Side-chain substitutions in a minibinder against a NUMOD4 domain-containing protein

The site on this target, a NUMOD4 domain-containing protein from unclassified Bacteroidota, poses a mixed chemical problem. A strand offers backbone hydrogen bonds, but its side chains mingle charges with hydrophobic groups, and a helix nearby adds methionine and aromatic rings. The 64-residue binder meets this surface with its third strand and its helix.

Target sequence: MLSQQDKEIWVEINEENLHQDENYQLSNFGRIKSFKVFKNEGKIIKGSWVGGYNCIFSKLNSGKSKTFYVHKLVAMYFLKKDKEDQNAVIHLDFDISNNHFYNLKWANNNEMRKHRHLDPNYNKKKIRNSKLTENEIVRIKTILKSKVLKPYRIAQQFGISQTQLARISSGKNWSHIKID

Starting binder: HEILLAQVDRPDGSVRVRLYLNSDGTPVYYIYRRKPVSPESLREYIQQAEEEFDEVLRRYRRRQ

The predicted pose of the binder on its target:
Amino acid sequence: MLSQQDKEIWVEINEENLHQDENYQLSNFGRIKSFKVFKNEGKIIKGSWVGGYNCIFSKLNSGKSKTFYVHKLVAMYFLKKDKEDQNAVIHLDFDISNNHFYNLKWANNNEMRKHRHLDPNYNKKKIRNSKLTENEIVRIKTILKSKVLKPYRIAQQFGISQTQLARISSGKNWSHIKID
Amino acid sequence: HEILLAQVDRPDGSVRVRLYLNSDGTPVYYIYRRKPVSPESLREYIQQAEEEFDEVLRRYRRRQ
Repeated sequence: MLSQQDKEIWVEINEENLHQDENYQLSNFGRIKSFKVFKNEGKIIKGSWVGGYNCIFSKLNSGKSKTFYVHKLVAMYFLKKDKEDQNAVIHLDFDISNNHFYNLKWANNNEMRKHRHLDPNYNKKKIRNSKLTENEIVRIKTILKSKVLKPYRIAQQFGISQTQLARISSGKNWSHIKID
Repeated sequence: HEILLAQVDRPDGSVRVRLYLNSDGTPVYYIYRRKPVSPESLREYIQQAEEEFDEVLRRYRRRQ
């Protein structure tokens, strides 16, 4: 009938030992509503950010503050794990500000690592559009041998991923190109 | 200005679900926990409530 994308679902954030004045709702679209000022209707708030991740800082009865990451809350309330070892949450479009539940997935360490390697920003935005030339491979191998630069800097300089660089270094790729 | 269309309570009183329409006609659901409920149990009940409310939404839209 209606697609899941058309239905916003709000749930009360319910954590043990939260201070009684810490009343928040979270939606499957990754929106946060606070009831501190507008106790009946609530107010949509932006929240806070730690390392670019959207979060809420909430006070516990103990007086301590706890950080609640929006993407983890969305996954906890709205997404089912496929496997029990899936304890992390990934952003499918690589935009960590996009906490819509269609963009989130539970992942284990292997799945997370594989996903990260597909991220254009992990491979640097300056990843080249063109194939490496044999002359460039010679330069890459020469710099690797000299150990003048750390590997990640070499990858940046030539517009390739660290994975591509590792394959060149190990000989899995371009093994026919030799230097003296 | 949201409009309340329907409300259902879980038989054990643990969860209440309300269906509203936003001013642009899109549906929005509010889930209220009245007793501790595991996230898994809550997800199951939300799905059940959505199925029930799909019929409510369909009837409302036919009248428009």

All structures and outcomes here are computed rather than measured, with each effect judged by comparing predicted interfaces. Substitutions are always made in the binder, on the best design so far, called the template.

Design 1 changes tyrosine 32 to arginine in the third strand, and the modelled interaction gets weaker. Tyrosine rests against target Glu12. Arginine might be expected to pair with that acid, but the variant cannot be placed reliably, so contacts offer no explanation. The starting binder remains the template.

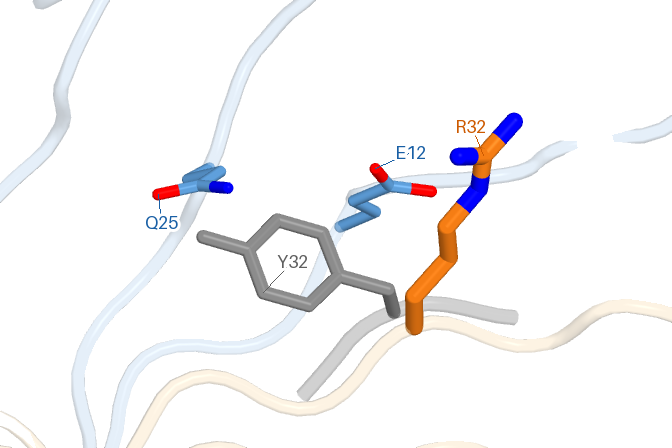
Tyrosine 32 to arginine near target Glu12 and Gln25, with the old side chain gray, the new one orange and target residues blue. Only one of the repeated predictions is pictured each time, with dashes for its possible hydrogen bonds; a bond that most other predictions lack is treated as absent in the text.

Design 2 changes proline 39 to lysine in the helix and is predicted to strengthen binding. Proline touches only target Met76, whereas lysine lies against target Met76 and Tyr77 and forms a salt bridge with target Glu15. A long hydrocarbon stem with a charged tip seems to suit this spot, even though binder Arg33 loses its hold on target Tyr77. Lys39 is carried forward.

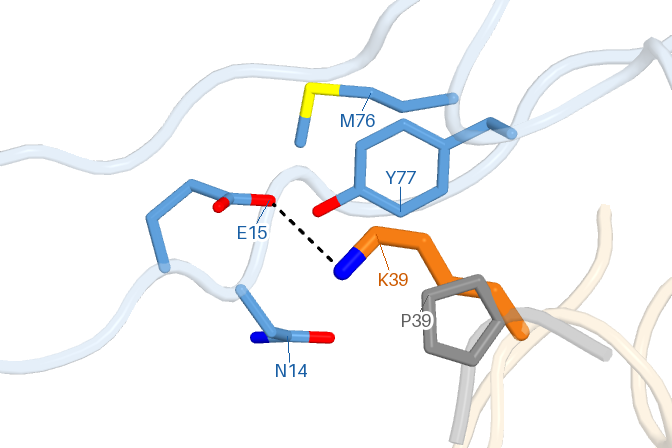
Proline 39 to lysine, with target Asn14, Glu15, Met76 and Tyr77.

Design 3 combines proline 27 to isoleucine, tyrosine 29 to asparagine and isoleucine 31 to tyrosine, all in the third strand. Predicted binding weakens sharply. In the template these residues cover target Lys7, Ile9 and Val11 and pair with the backbone of target Glu8 and Trp10. The variant has no dependable placement, perhaps because that pairing is disturbed, and is dropped.

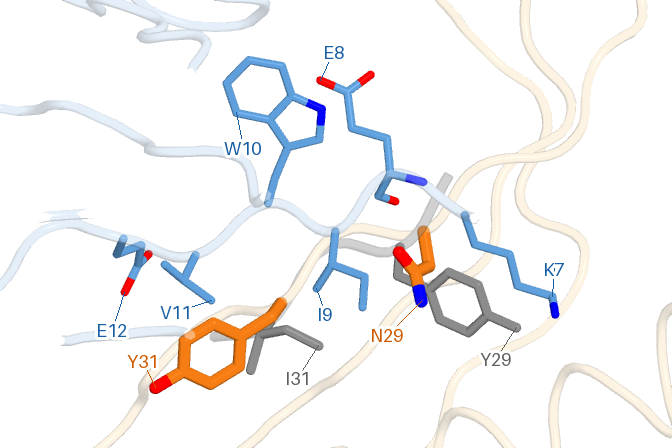
Isoleucine 31 to tyrosine and tyrosine 29 to asparagine, overlaid on the earlier pose beside target Lys7 through Glu12.

Design 4, arginine 43 to tryptophan in the helix, makes the modelled interaction much weaker. Arginine hydrogen-bonds to the backbone of target Met76 and lies along target Tyr77, Phe78 and Leu79. A rigid indole probably cannot reproduce that flexible reach, and no convincing complex emerges. Arg43 stays.

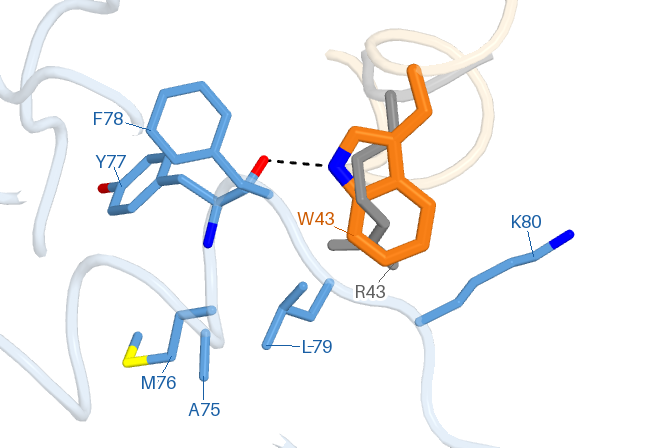
Arginine 43 to tryptophan, with target Ala75 through Lys80.

Design 5, tyrosine 29 to leucine, makes the modelled interaction stronger. Both residues touch target Lys7 and Ile9 and make the same backbone hydrogen bonds, so the contacts do not explain the gain. Leucine may simply fit more easily. It joins the template.

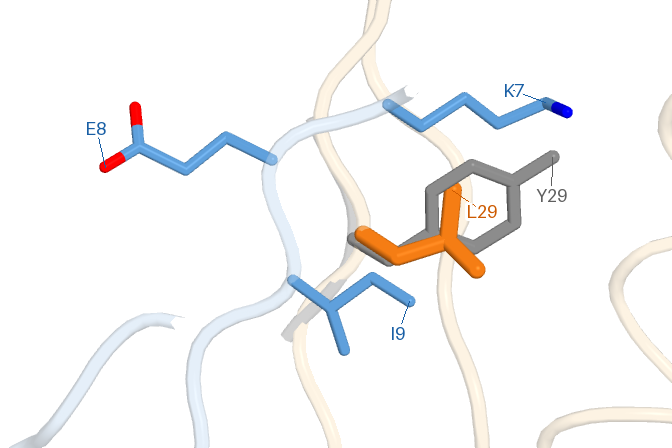
Tyrosine 29 to leucine, with target Lys7, Glu8 and Ile9.

Design 6 changes tyrosine 30 to phenylalanine in the third strand, lysine 39 to tryptophan and arginine 43 to valine. It is predicted to weaken binding greatly. The binder shifts position, losing its hydrogen bonds to target Lys33 and Met76 and its salt bridge to target Glu15. Each substitution removes a polar contact, so the blame cannot be divided. None is kept.

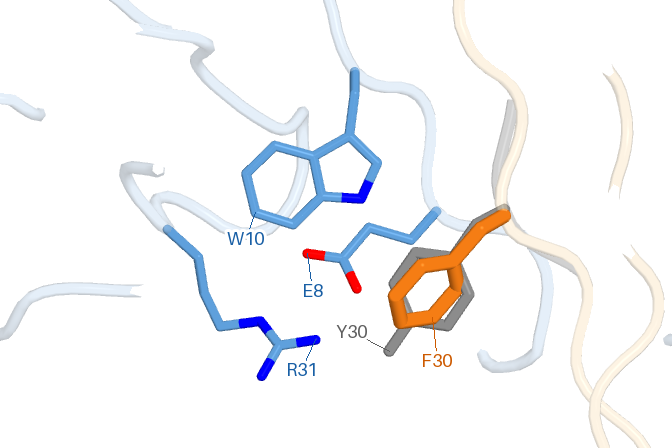
Tyrosine 30 to phenylalanine near target Glu8, Trp10 and Arg31, with the old binder overlaid on the new pose.

Design 7 joins tyrosine 32 to lysine with two helix substitutions, glutamine 47 to arginine and glutamate 50 to alanine. Predicted binding strengthens. Lys32 forms a salt bridge with target Glu12, which tyrosine only grazed in the template. Arg47 newly brushes target Met1 and Gln4, and position 50 trades target Ile9 for target Ser3. Binder Asp54 gains a hydrogen bond to that serine but nears the like charge of target Asp6, while binder Tyr30 and Leu57 lose packing against target Gln25 and Lys7, respectively. Added positive charge plausibly suits this acid-rich site, though no substitution is isolated. All three are carried forward.

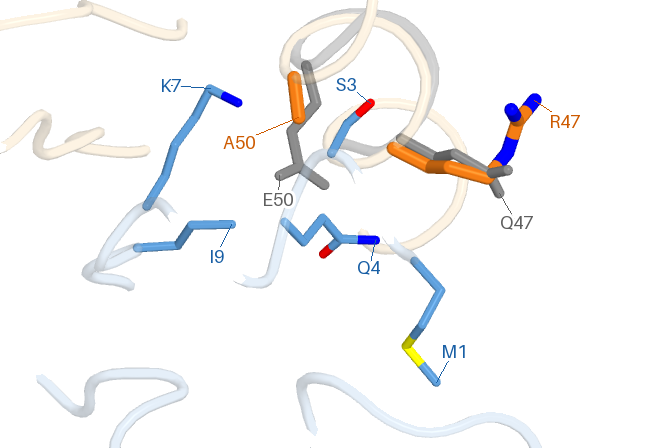
Glutamate 50 to alanine and glutamine 47 to arginine, with target Met1, Ser3, Gln4, Lys7 and Ile9.

Design 8 changes proline 27 to glutamate, tyrosine 30 to glutamine and arginine 33 to threonine along the third strand. The modelled interaction gets far weaker. The original residues lean on target Lys7, Trp10 and Asn14, respectively, and the variant finds no reliable position. Losing the aromatic ring beside the target's tryptophan is one possible cause. The template stands.

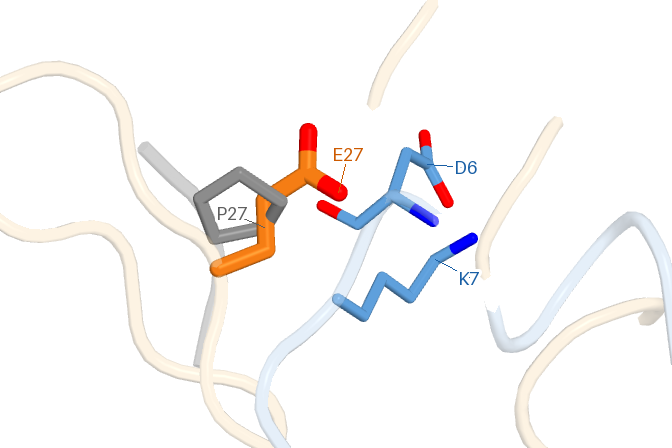
Proline 27 to glutamate, overlaid on the earlier pose beside target Asp6 and Lys7.

Design 9 combines lysine 32 to arginine, lysine 39 to histidine and, in the helix, isoleucine 46 to threonine. Predicted binding falls steeply. The salt bridges to target Glu12 and Glu15 both disappear, although histidine still touches target Met76 and Tyr77. Threonine still meets target Ile9 but offers less hydrophobic surface. Any of these could contribute, and the design is set aside.

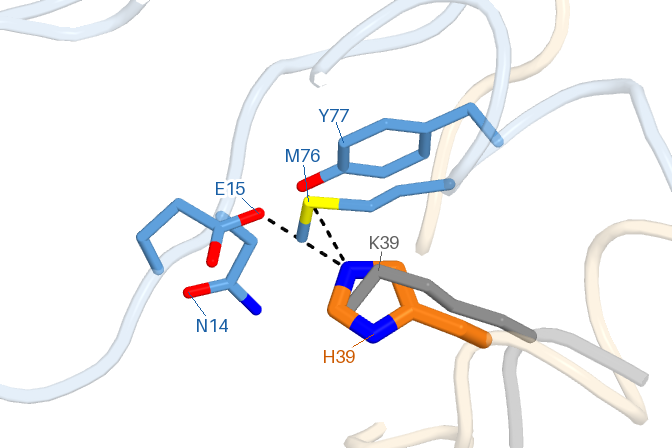
Lysine 39 to histidine, with target Asn14, Glu15, Met76 and Tyr77.

Design 10 changes leucine 29 to valine, lysine 39 to asparagine and phenylalanine 53 to tryptophan, and is predicted to weaken binding. Valine preserves leucine's contacts, and Trp53 reaches from the helix to target Lys7 and Ile9. Asparagine, short and neutral, gives up target Glu15 and Met76, and the helix loses target Ser3. The new packing apparently fails to compensate, so the template is unchanged.

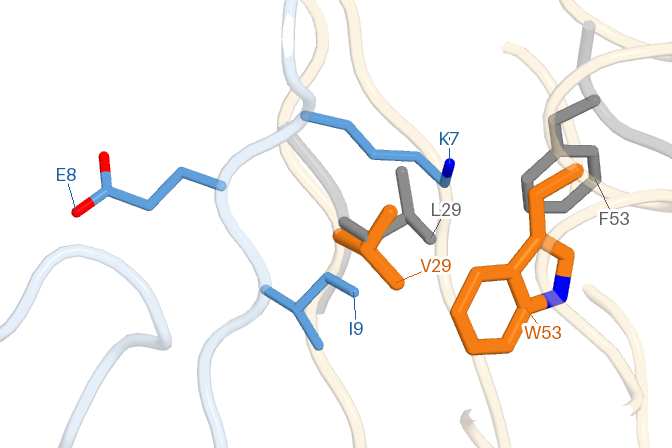
Leucine 29 to valine and phenylalanine 53 to tryptophan, with target Lys7, Glu8 and Ile9.

Design 11 brings together tyrosine 30 to leucine, lysine 32 to arginine and lysine 39 to tryptophan. The modelled interaction is much weaker. The replaced side chains supply a hydrogen bond to target Lys33 and salt bridges to target Glu12 and Glu15. Perhaps for want of these, the variant has no trustworthy placement, and it is discarded.

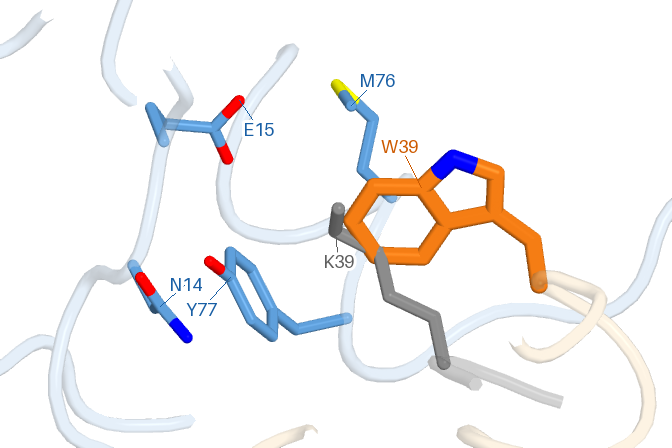
Lysine 39 to tryptophan, with target Asn14, Glu15, Met76 and Tyr77.

Design 12, lysine 32 to arginine alone, is predicted to weaken binding greatly. The charge is conserved, yet the salt bridge to target Glu12 fades to a glancing contact. This suggests that arginine's broader tip sits less well on this template. Lys32 stays.

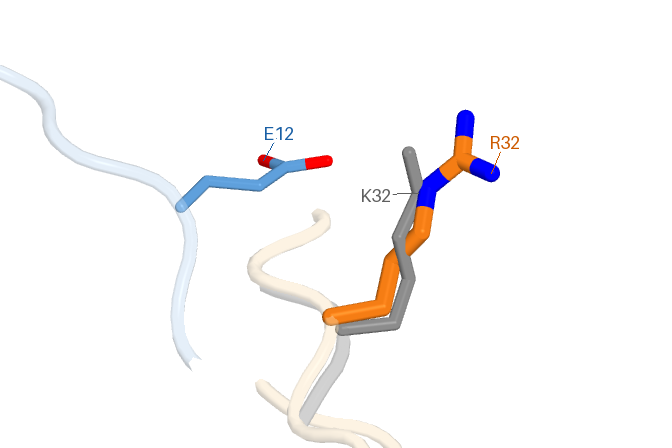
Lysine 32 to arginine beside target Glu12.

Design 13 changes isoleucine 31 to tryptophan and, in the helix, arginine 47 to tyrosine and glutamate 51 to threonine. Predicted binding becomes far weaker. The binder settles differently: position 31 abandons its backbone bond with target Trp10 for target Asn14 and Tyr77, Tyr47 moves to target Phe78 through Lys80, and Thr51 meets target Leu2. Tryptophan may be too bulky for the paired strands. Nothing is carried forward.

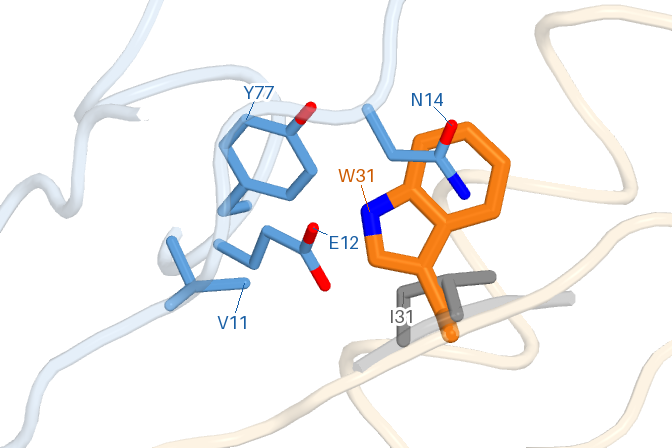
Isoleucine 31 to tryptophan near target Val11, Glu12, Asn14 and Tyr77, with the old binder overlaid on the new pose.

Design 14 changes valine 8 to leucine in the first strand, with threonine 26 to asparagine and isoleucine 31 to valine in the third. The modelled interaction gets stronger. Positions 8 and 26 have no lasting target contact before or after. Val31 keeps the backbone bond to target Trp10 and still touches target Val11, but sheds packing against target Ile9 and Trp10. Target Glu8 gains a backbone hydrogen bond with binder Pro27 while losing packing from binder Val28. Longer strand pairing may explain the gain, and the whole set enters the template.

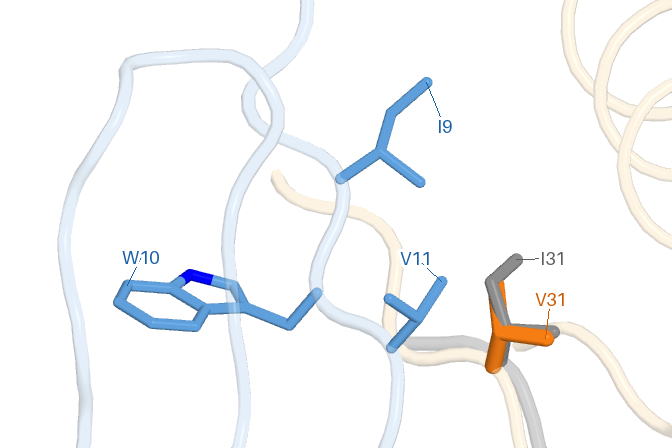
Isoleucine 31 to valine, with target Ile9, Trp10 and Val11.

Design 15, aspartate 54 to serine in the helix, sharply weakens predicted binding. Aspartate forms a salt bridge with target Lys7 and a hydrogen bond with target Ser3. Serine merely grazes target Ile9 in a rearranged complex. The carboxylate appears to anchor the helix despite nearby target Asp6, and it is retained.

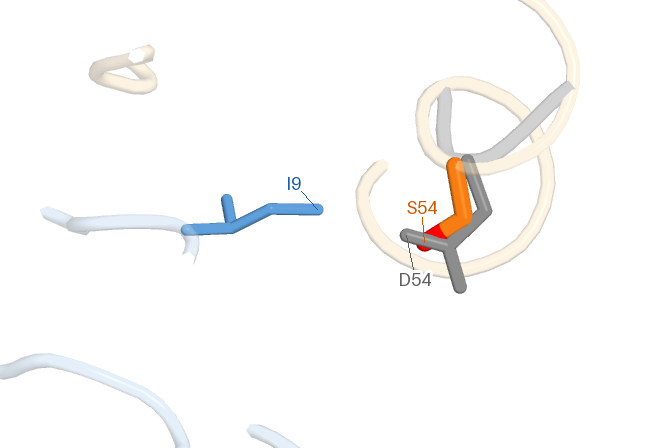
Aspartate 54 to serine near target Ile9, with the old binder overlaid on the new pose.

Design 16 combines valine 28 to isoleucine, phenylalanine 53 to tyrosine and, at the helix end, arginine 63 to serine. Predicted binding is essentially unchanged. Before and after, position 28 skims target Glu8 and Trp10, position 53 skims target Lys7, and position 63 has no persistent partner. Such marginal positions seem tolerant, and the template is kept.

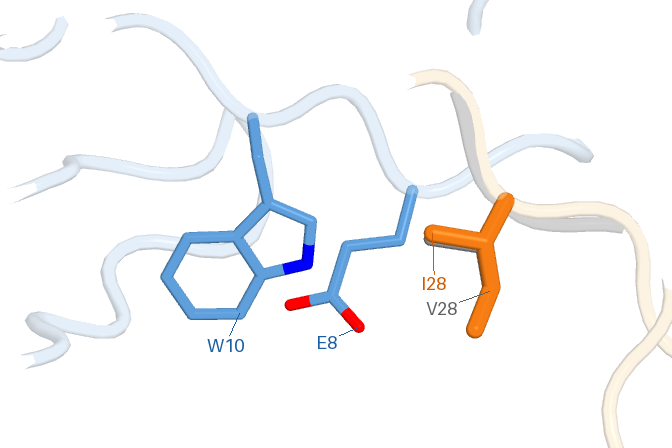
Valine 28 to isoleucine, with target Glu8 and Trp10.

Design 17 makes the lysine 32 to arginine substitution on the current template, and the modelled interaction holds about level. The salt bridge to target Glu12 fades just as in design 12, so that loss alone cannot explain the earlier drop. The substitutions from design 14 may cushion it. Lys32 remains.

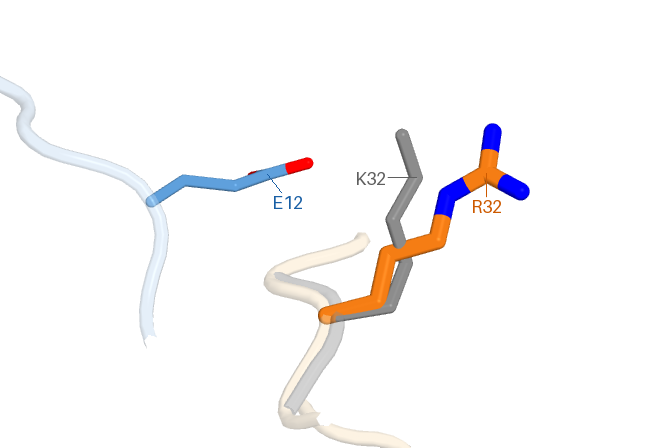
Lysine 32 to arginine beside target Glu12.

Design 18, leucine 29 to methionine, leaves predicted binding about the same. Methionine keeps the backbone pairing and the packing against target Lys7 and Ile9, and binder Asp54 adds packing against target Ser3. Either medium-sized hydrophobic side chain seems to serve, and Leu29 stays.

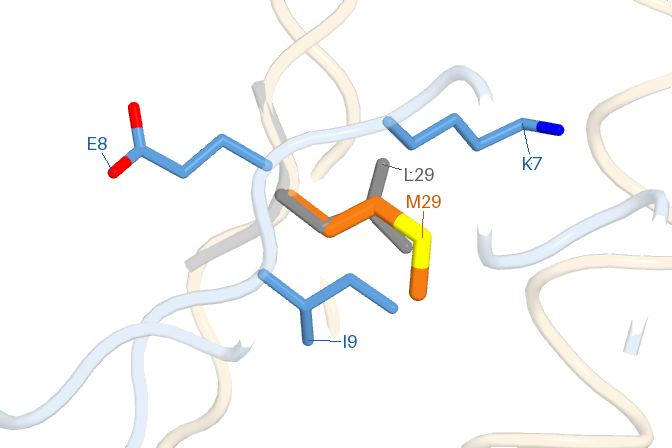
Leucine 29 to methionine, with target Lys7, Glu8 and Ile9.

The best overall is design 14, which has a confidently modelled interface and is predicted to bind far more strongly than the starting binder.

Final binder: HEILLAQLDRPDGSVRVRLYLNSDGNPVLYVKRRKPVSKESLREYIRQAAEEFDEVLRRYRRRQ

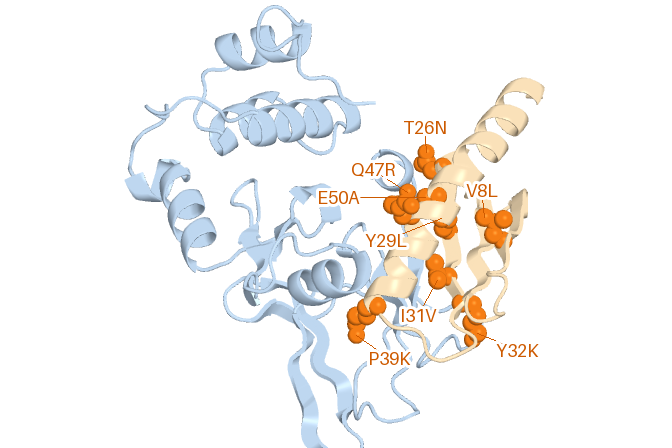
The final complex, with the target pale blue, the binder pale orange and side chains that differ from the start as orange spheres.

The predictions favor a binder whose strand pairs with the backbone of target Glu8 and Trp10 through positions 27, 29 and 31. Modest hydrophobic side chains suit that strand: proline at 27, leucine or methionine at 29, and valine or isoleucine at 31. Binder Tyr30 against target Trp10, binder Arg33 against target Asn14 and binder Ile46 against target Ile9 add packing, although these three positions, like 27 and 31, were never varied alone.

Around this core, the predictions favor lysine at 39 for target Glu15, arginine at 43 for the backbone of target Met76, and aspartate at 54 for target Lys7 and Ser3. At 32, lysine is the safer partner for target Glu12, since arginine is tolerated in only one background. The clearest things to avoid are tryptophan at 43 and serine at 54. Combined substitutions also argue, less directly, against aromatic bulk at 31 and against replacing binder Tyr30 or Lys39.